User: The target is the exodeoxyribonuclease 7 small subunit from Desulfonauticus: MGGRKKVSFDQNLKDLENIVEKLNQEDLPLEEGVQLFKQGMEILEKCKEQLNKAKDEVKIYLENTKNNNKDEN

The starting nanobody, numbered sequentially along its chain, is: QVQLVESGGRLVQTGGSLRLSCAASGDIYSIYETGWFRQAPGKEREFVAAIKRINDDTYYADSVAGRFTISRDNAKNTVALQMNSLKPEDTAIYYCAAGELAGDFDEYAYWGQGTQVTVSS

Co-folded model of the target and the binder:
């Protein structure tokens, strides 16, 4: 929304689920189906990025915790 | 390409109501989200409200929540903004905008020309 707030992972996942539901409709016009598929792929990529950032944050936390607990020799 | 045309802006008194409409044409299935922005004189353009095409989820700026309602009519390819309890602070040019998912979610690629809303005391 003009760069003010990030879309949450849960909201992106909900949007992806809704797109999958629409893609399963029998009456779906071809043009709409192509656009829905493209939108689904883009949302999936955003979800992957959000997961990668979360994994990186956990890795940084574990490294900091491990370093803080090290004994000096 | 998507074309957006706003209508409905006019002069109203404080406490009044007004309904804006935005008609979309062209590649309408490429639209993921349609919204309204506004720009008051001497201020930056600000977000007002948005609605997703896929599921009609709505989003509102805090300054308009509870007073404005965005809605979509898929059959007519229109999005409406119902504005109630209008205040002088709501005076602005209101723009309809539409976004595709290509690139960033929060970027709007298509813009209307704007419609003037003036709220008098």
């Amino acid at each position: 929304m003009g760069g003010r707030k990030k879309v949450s992972f849960d909201q992106n996942l909900k949007d992806l689920e809704n797109i999958v539901e629409k893609l399963n409709q029998e009456d779906l016009p071809l043009e709409e189906g192509v656009q829905l598929f493209k939108q689904g792929m883009e949302i999936l990529e955003k979800c992957k990025e959000q997961l990668n950032k979360a994994k990186d944050e956990v890795k940084i936390y574990l490294e900091n915790t491990k370093n803080n607990n090290k004994d000096e020799n | 390409q998507v074309q957006l045309v706003e209508s409905g802006g006019r002069l109203v008194q404080t406490g009044g109501s007004l309904r804006l409409s935005c008609a979309a044409s062209g590649d309408i299935y490429s639209i993921y989200e349609t919204g309204w922005f506004r720009q008051a004189p001497g201020k930056e353009r600000e977000f007002v409200a948005a609605i997703k095409r896929i599921n009609d989820d709505t989003y509102y700026a805090d300054s308009v929540a509870g007073r404005f309602t965005i809605s979509r009519d898929n059959a007519k390819n229109t999005v409406a903004l119902q504005m109630n309890s209008l205040k002088p602070e709501d005076t602005a040019i209101y723009y309809c905008a539409a976004g595709e998912l290509a690139g960033d979610f929060d970027e709007y690629a298509y813009w209307g020309q704007g419609t003037q809303v003036t709220v008098s005391s």

Expert: All structures and binding effects here are computed predictions, not measurements.

User: What is the net effect on binding of changing the nanobody's leucine 101 to methionine, in CDR3?

Expert: Essentially none is predicted, so the baseline stays. Leucine rests against the target's Glu42 and Ile43, while methionine keeps only Glu42. The nanobody's Asn55 gains contact with target Asn18, which may compensate.

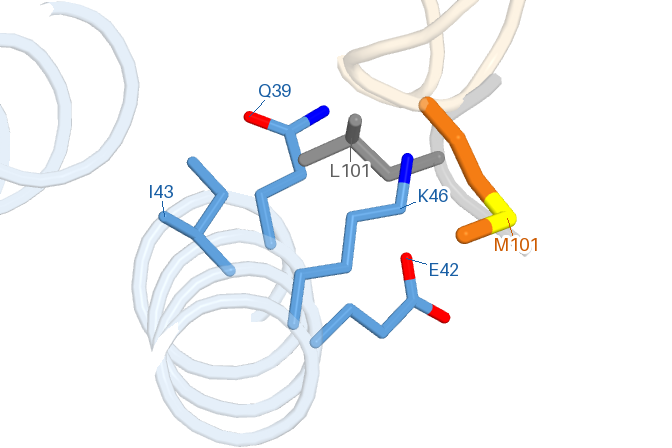
Leucine 101 to methionine near target Gln39, Glu42, Ile43 and Lys46, with the old side chain gray, the new orange and target residues blue. Only one of the repeated predictions is pictured each time, with dashes for its possible hydrogen bonds; some don't hold up in repeat predictions, and the text doesn't count them.

User: Would binding suffer with lysine 52 to histidine, in CDR2?

Expert: Yes, it is predicted to suffer. Lysine forms a salt bridge with the target's Asp15, whereas the variant cannot be placed reliably. Histidine, shorter and mostly uncharged, probably cannot replace that pairing.

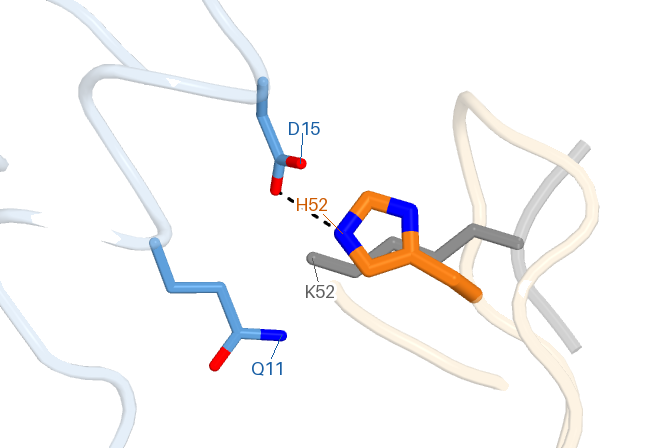
Lysine 52 to histidine, with target Gln11 and Asp15.

User: Which way does affinity move with tyrosine 29 to histidine, in CDR1?

Expert: Downward, in the prediction. Tyrosine lies against the target's Glu31, Glu32 and Gln35, and its backbone hydrogen-bonds to Gln39. With histidine the binding position is uncertain; the smaller ring may cover this patch poorly.

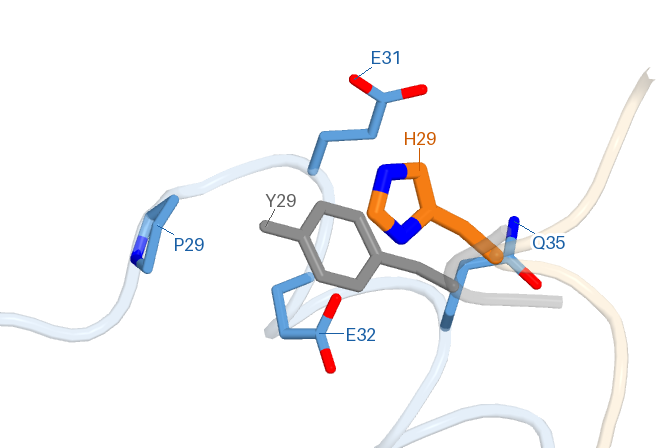
Tyrosine 29 to histidine, with target Pro29, Glu31, Glu32 and Gln35.

User: Would tyrosine 59 to aspartate in CDR2, with leucine 101 to serine, mature affinity?

Expert: Yes, predicted affinity rises, and both mutations enter the baseline. Tyr59 only grazes the target's Gln11, but aspartate forms a salt bridge with its Arg4. Serine gives up most of leucine's contact, while neighboring Ala102 now meets target Ile43. The charge pair is a plausible cause, though neither mutation is tested alone.

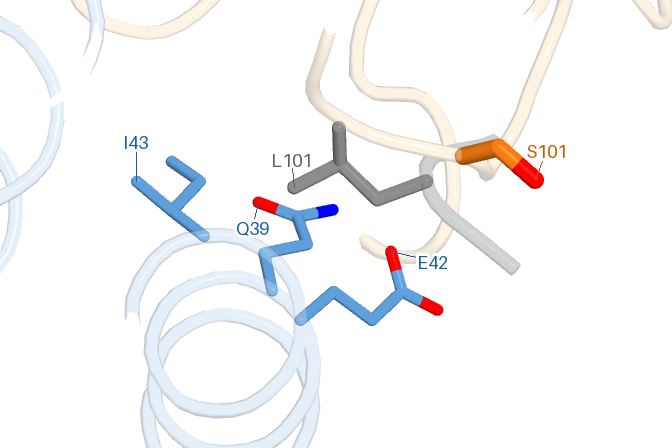
Leucine 101 to serine, with target Gln39, Glu42 and Ile43.

User: Is the target held more firmly with isoleucine 54 to phenylalanine and aspartate 57 to tyrosine, both in CDR2?

Expert: No, less firmly, as modelled. Phenylalanine keeps isoleucine's contacts with target Ile19 and Lys22, trading Asn18 for Asp15. Tyrosine still touches target Gln11 but loses aspartate's hydrogen bond to it and the salt bridge with Lys14. Those losses may outweigh new hydrogen bonds elsewhere and the removal of a like charge near Asp15.

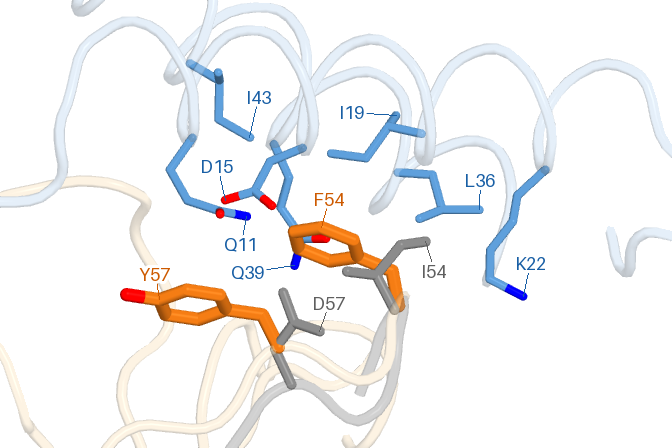
Isoleucine 54 to phenylalanine and aspartate 57 to tyrosine, with target Gln11, Asp15, Ile19 and Lys22.

User: Does glutamate 100 to threonine with phenylalanine 105 to asparagine, both in CDR3, outperform the baseline?

Expert: Yes, it is predicted to, and both carry forward. Position 100 stays marginal, though threonine removes a negative charge near the target's Glu42. Phe105 has no lasting contact, whereas asparagine nestles against target Arg4 and Val7 and makes hydrogen bonds with Arg4 and the Lys5 backbone. Either mutation could contribute.

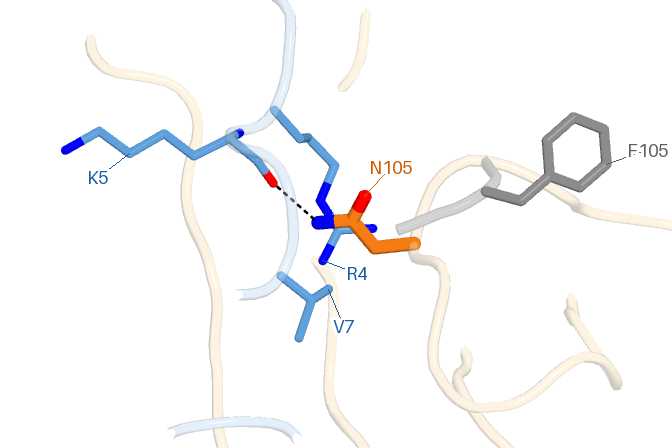
Phenylalanine 105 to asparagine, with target Arg4, Lys5 and Val7 and the old binder overlaid on the new pose.

User: What is the net effect of arginine 53 to valine in CDR2, with glycine 103 to alanine in CDR3?

Expert: A predicted loss. Valine gives up arginine's salt bridge with the target's Glu32. Glycine lightly brushes target Val7, Asn12, Ile43 and Lys46, while alanine meets Glu42 instead, suggesting a shifted loop. The nanobody's Ser30, Asn55 and Asp57 also lose polar contacts.

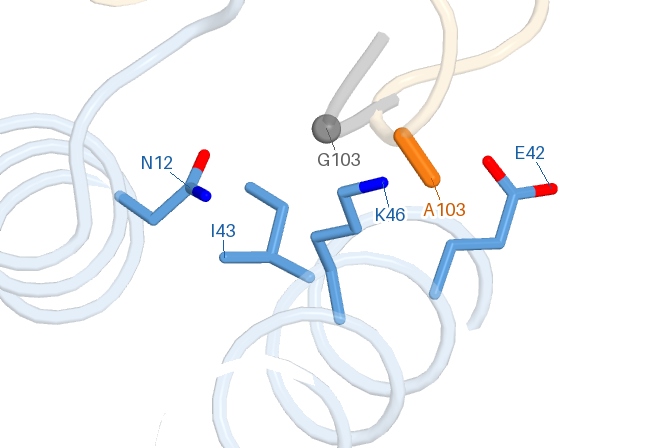
Glycine 103 to alanine, with target Asn12, Glu42, Ile43 and Lys46.

User: Would binding suffer with alanine 102 to leucine, in CDR3?

Expert: Yes, severely, by the prediction. Alanine sits against the target's Gln39 and Ile43, with a backbone hydrogen bond to Glu42. Leucine touches Ile43 and Lys46 but loses that bond, and the nanobody's Asp59 and Asn105 lose contacts too. The larger side chain probably keeps the loop from seating.

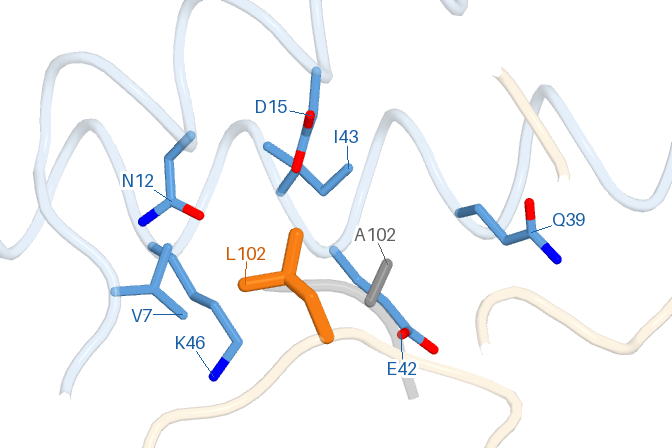
Alanine 102 to leucine, with target Gln39, Glu42, Ile43 and Lys46.

User: Where does affinity go with serine 30 to histidine, in CDR1?

Expert: Predicted affinity stays about level, and serine remains. Both residues touch the target's Gln35 and bond to Gln39 through their backbone. Histidine adds a hydrogen bond to Gln35, perhaps offset by the nanobody's Asn55 losing its bonds to target Asp15 and Asn18.

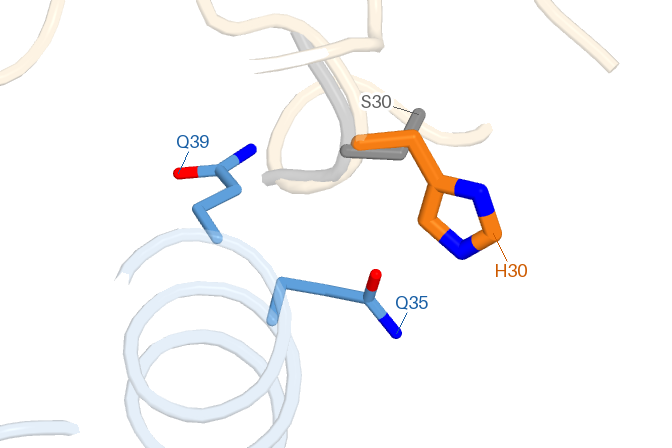
Serine 30 to histidine, with target Gln35 and Gln39.

User: Would tyrosine 29 to phenylalanine with arginine 53 to lysine be affinity-maturing?

Expert: No, the pair erodes predicted affinity. Phenylalanine preserves the ring's contacts with target Glu31, Glu32 and Gln35. Lysine keeps the positive charge but loses the Glu32 salt bridge, merely skimming target Lys22. Arginine's reach may matter, though the missing tyrosine hydroxyl could too.

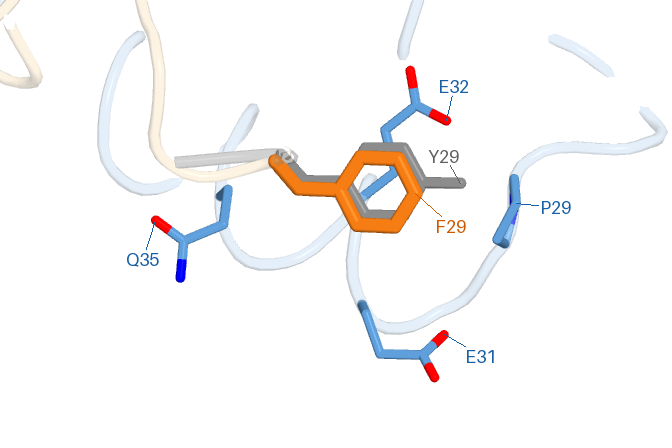
Tyrosine 29 to phenylalanine, with target Pro29, Glu31, Glu32 and Gln35.

User: Does aspartate 104 to serine, in CDR3, leave the target more firmly bound?

Expert: Yes, more firmly in the prediction, and this becomes the baseline. Aspartate has no persistent contact and serine only brushes the target's Val7, so contacts explain little. Shedding the charge may help the loop settle.

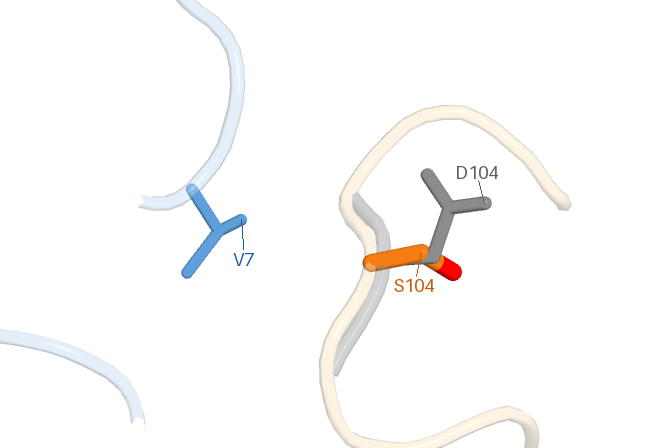
Aspartate 104 to serine, with target Val7.

User: Does tyrosine 32 to asparagine in CDR1, with arginine 53 to tyrosine, beat the baseline?

Expert: No, its predicted binding is far weaker. Tyr32 hydrogen-bonds to the target's Asp15 and leans on Gln39 and Ile43, while Arg53 pairs with Glu32. The variant has no dependable docking position. Asparagine is probably too short to span tyrosine's partners, and Tyr53 lacks the charge.

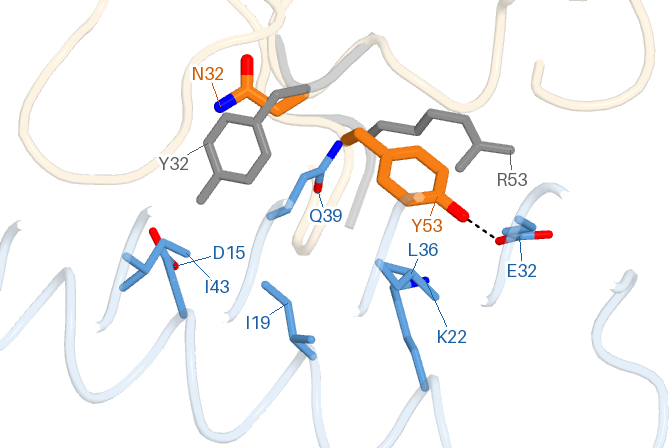
Tyrosine 32 to asparagine and arginine 53 to tyrosine, with target Asp15, Glu32, Gln39 and Ile43.

User: What is the net result of arginine 53 to tyrosine with aspartate 59 to glycine?

Expert: A loss in predicted binding. The salt bridges to target Glu32 and Arg4 both disappear, which likely explains it. Tyrosine just grazes target Lys22, and glycine makes no lasting contact.

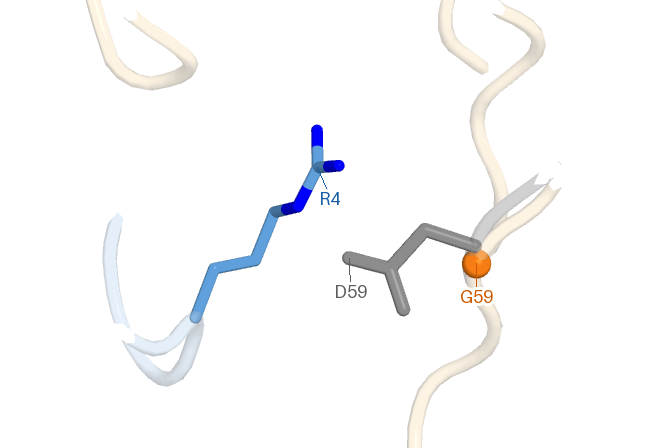
Aspartate 59 to glycine, with target Arg4.

User: Would binding suffer with tyrosine 29 to phenylalanine and glycine 103 to arginine?

Expert: Yes, a large drop is predicted, and the complex cannot be modelled with confidence. Phenylalanine keeps tyrosine's contacts in an earlier step, so suspicion falls on arginine, which would put bulk and positive charge where glycine lies close to target Ile43 and Lys46.

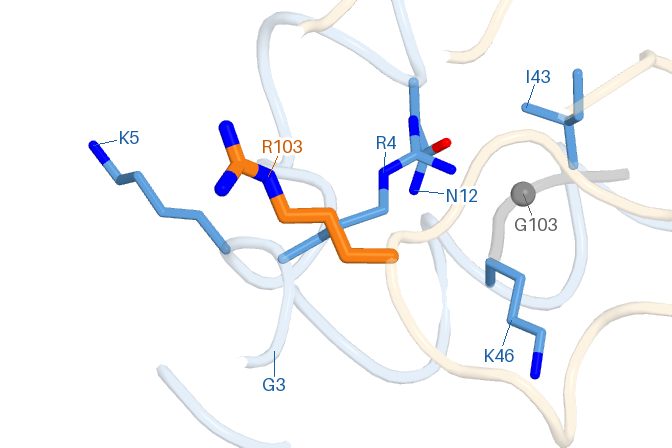
Glycine 103 to arginine, overlaid on the earlier design's pose, with target Arg4, Asn12, Ile43 and Lys46.

User: Which way does affinity move with tyrosine 32 to arginine and serine 101 to tyrosine?

Expert: Sharply downward, as computed, with no trustworthy placement. Arginine might pair with the target's Asp15, but it removes the ring lying against Gln39 and Ile43. Ser101 hardly meets target Glu42, and its position accommodates leucine and methionine earlier, so losing Tyr32 seems the likelier cause.

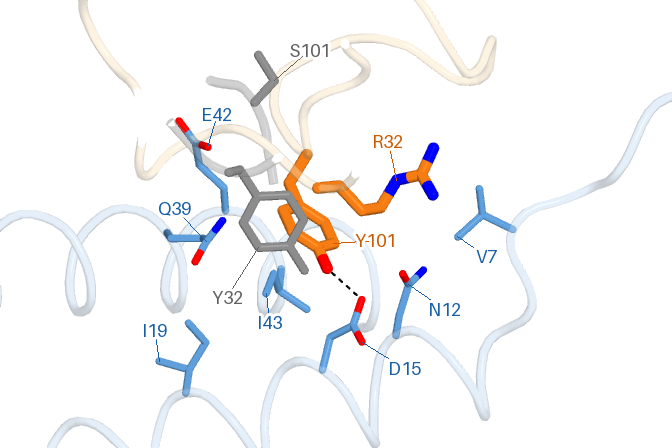
Serine 101 to tyrosine and tyrosine 32 to arginine, with target Asp15, Gln39, Glu42 and Ile43.

User: Would asparagine 105 to glutamate mature affinity?

Expert: No, predicted affinity falls steeply, despite the positive target residues nearby. Asparagine touches target Arg4 and Val7 and bonds to the Lys5 backbone. Glutamate shifts to Lys6 and Val7, bonding to the Val7 backbone, and the nanobody's Asp59 loses close contact with Arg4. Hydrogen-bond geometry seems to matter more here than opposite charge.

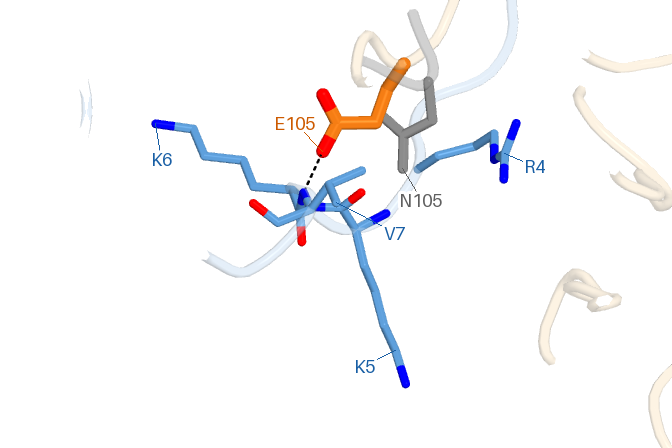
Asparagine 105 to glutamate, with target Arg4, Lys5, Lys6 and Val7.

User: Is the grip firmer with alanine 50 to serine, in CDR2, and aspartate 59 to serine?

Expert: No, it is predicted to be much looser. Ala50 brushes the target's Arg4 and Asp59 forms a salt bridge with it, but neither serine keeps hold. The nanobody's Asn105 also loses target Val7. Without the negative charge, this target loop probably lacks an anchor.

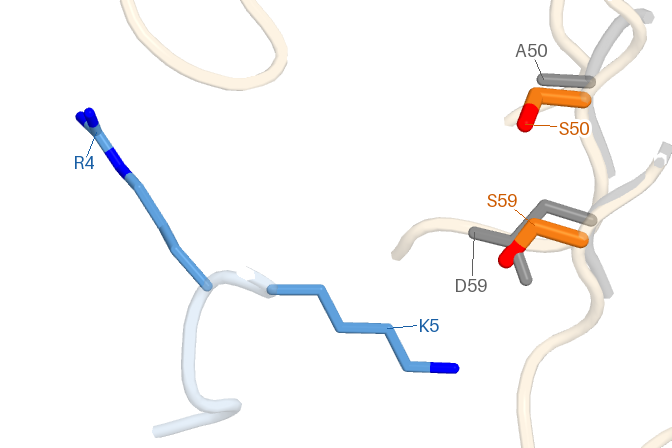
Aspartate 59 to serine and alanine 50 to serine, with target Arg4 and Lys5.

User: Does tyrosine 29 to threonine with arginine 53 to histidine outperform the baseline?

Expert: No, it is predicted to underperform. Threonine hydrogen-bonds to the target's Glu31 but gives up the ring's broad contact, and histidine loses the Glu32 salt bridge. The nanobody's Asn55 and Asp57 also lose hydrogen bonds, suggesting a wider loosening.

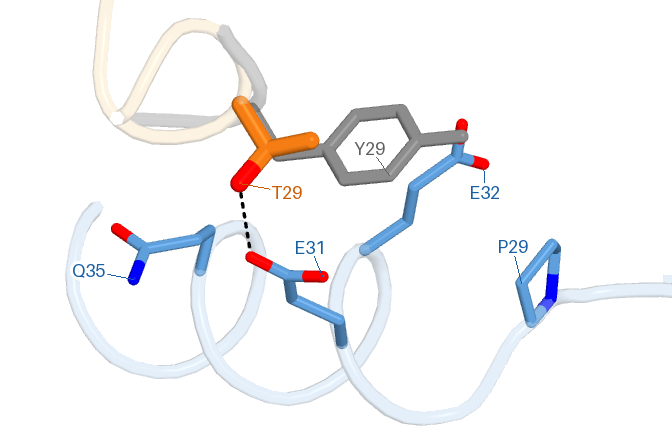
Tyrosine 29 to threonine, with target Pro29, Glu31, Glu32 and Gln35.

User: Which design is best overall?

Expert: The baseline carrying Asp59, Thr100, Ser101, Ser104 and Asn105. Its predicted binding is far better than the starting nanobody's, though confidence in the interface is only moderate.

Its sequence is: QVQLVESGGRLVQTGGSLRLSCAASGDIYSIYETGWFRQAPGKEREFVAAIKRINDDTDYADSVAGRFTISRDNAKNTVALQMNSLKPEDTAIYYCAAGTSAGSNDEYAYWGQGTQVTVSS

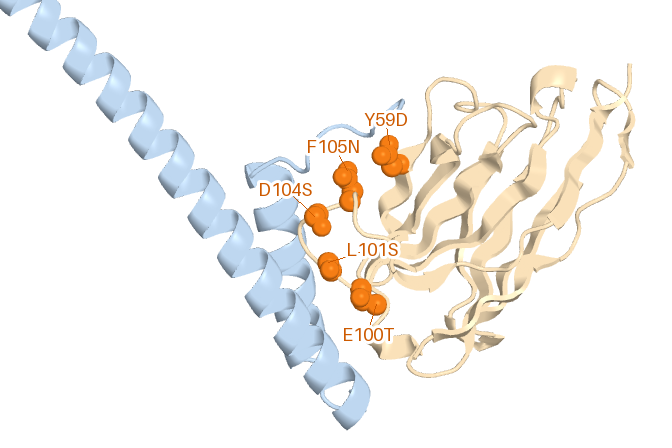
The final complex, with the target pale blue, the nanobody pale orange and side chains that differ from the start as orange spheres.

User: What does this target want from a binder?

Expert: Along the target's helices, the predictions favor a large aromatic ring at nanobody position 29, Tyr32 spanning target Asp15, Gln39 and Ile43, and long positive side chains, with Lys52 meeting target Asp15 and Arg53 meeting Glu32. The nanobody's Ile54 adds hydrophobic contact, and Asn55 and Asp57 add hydrogen bonds.

For the target's loop around Arg4, they favor negative charge at nanobody position 59, supported by Glu33, Phe47 and Tyr108, and a neutral amide at 105 to bond with the target backbone. Small residues suit binder positions 102 to 104, while 30 and 101 tolerate some variation.

They disfavor bulk at 102 or 103, acidic residues at 104 or 105, and trading away the rings or salt bridges. The evidence for 32, 53, 54, 57, 59 and 103 is less direct, because those positions change only in paired mutations.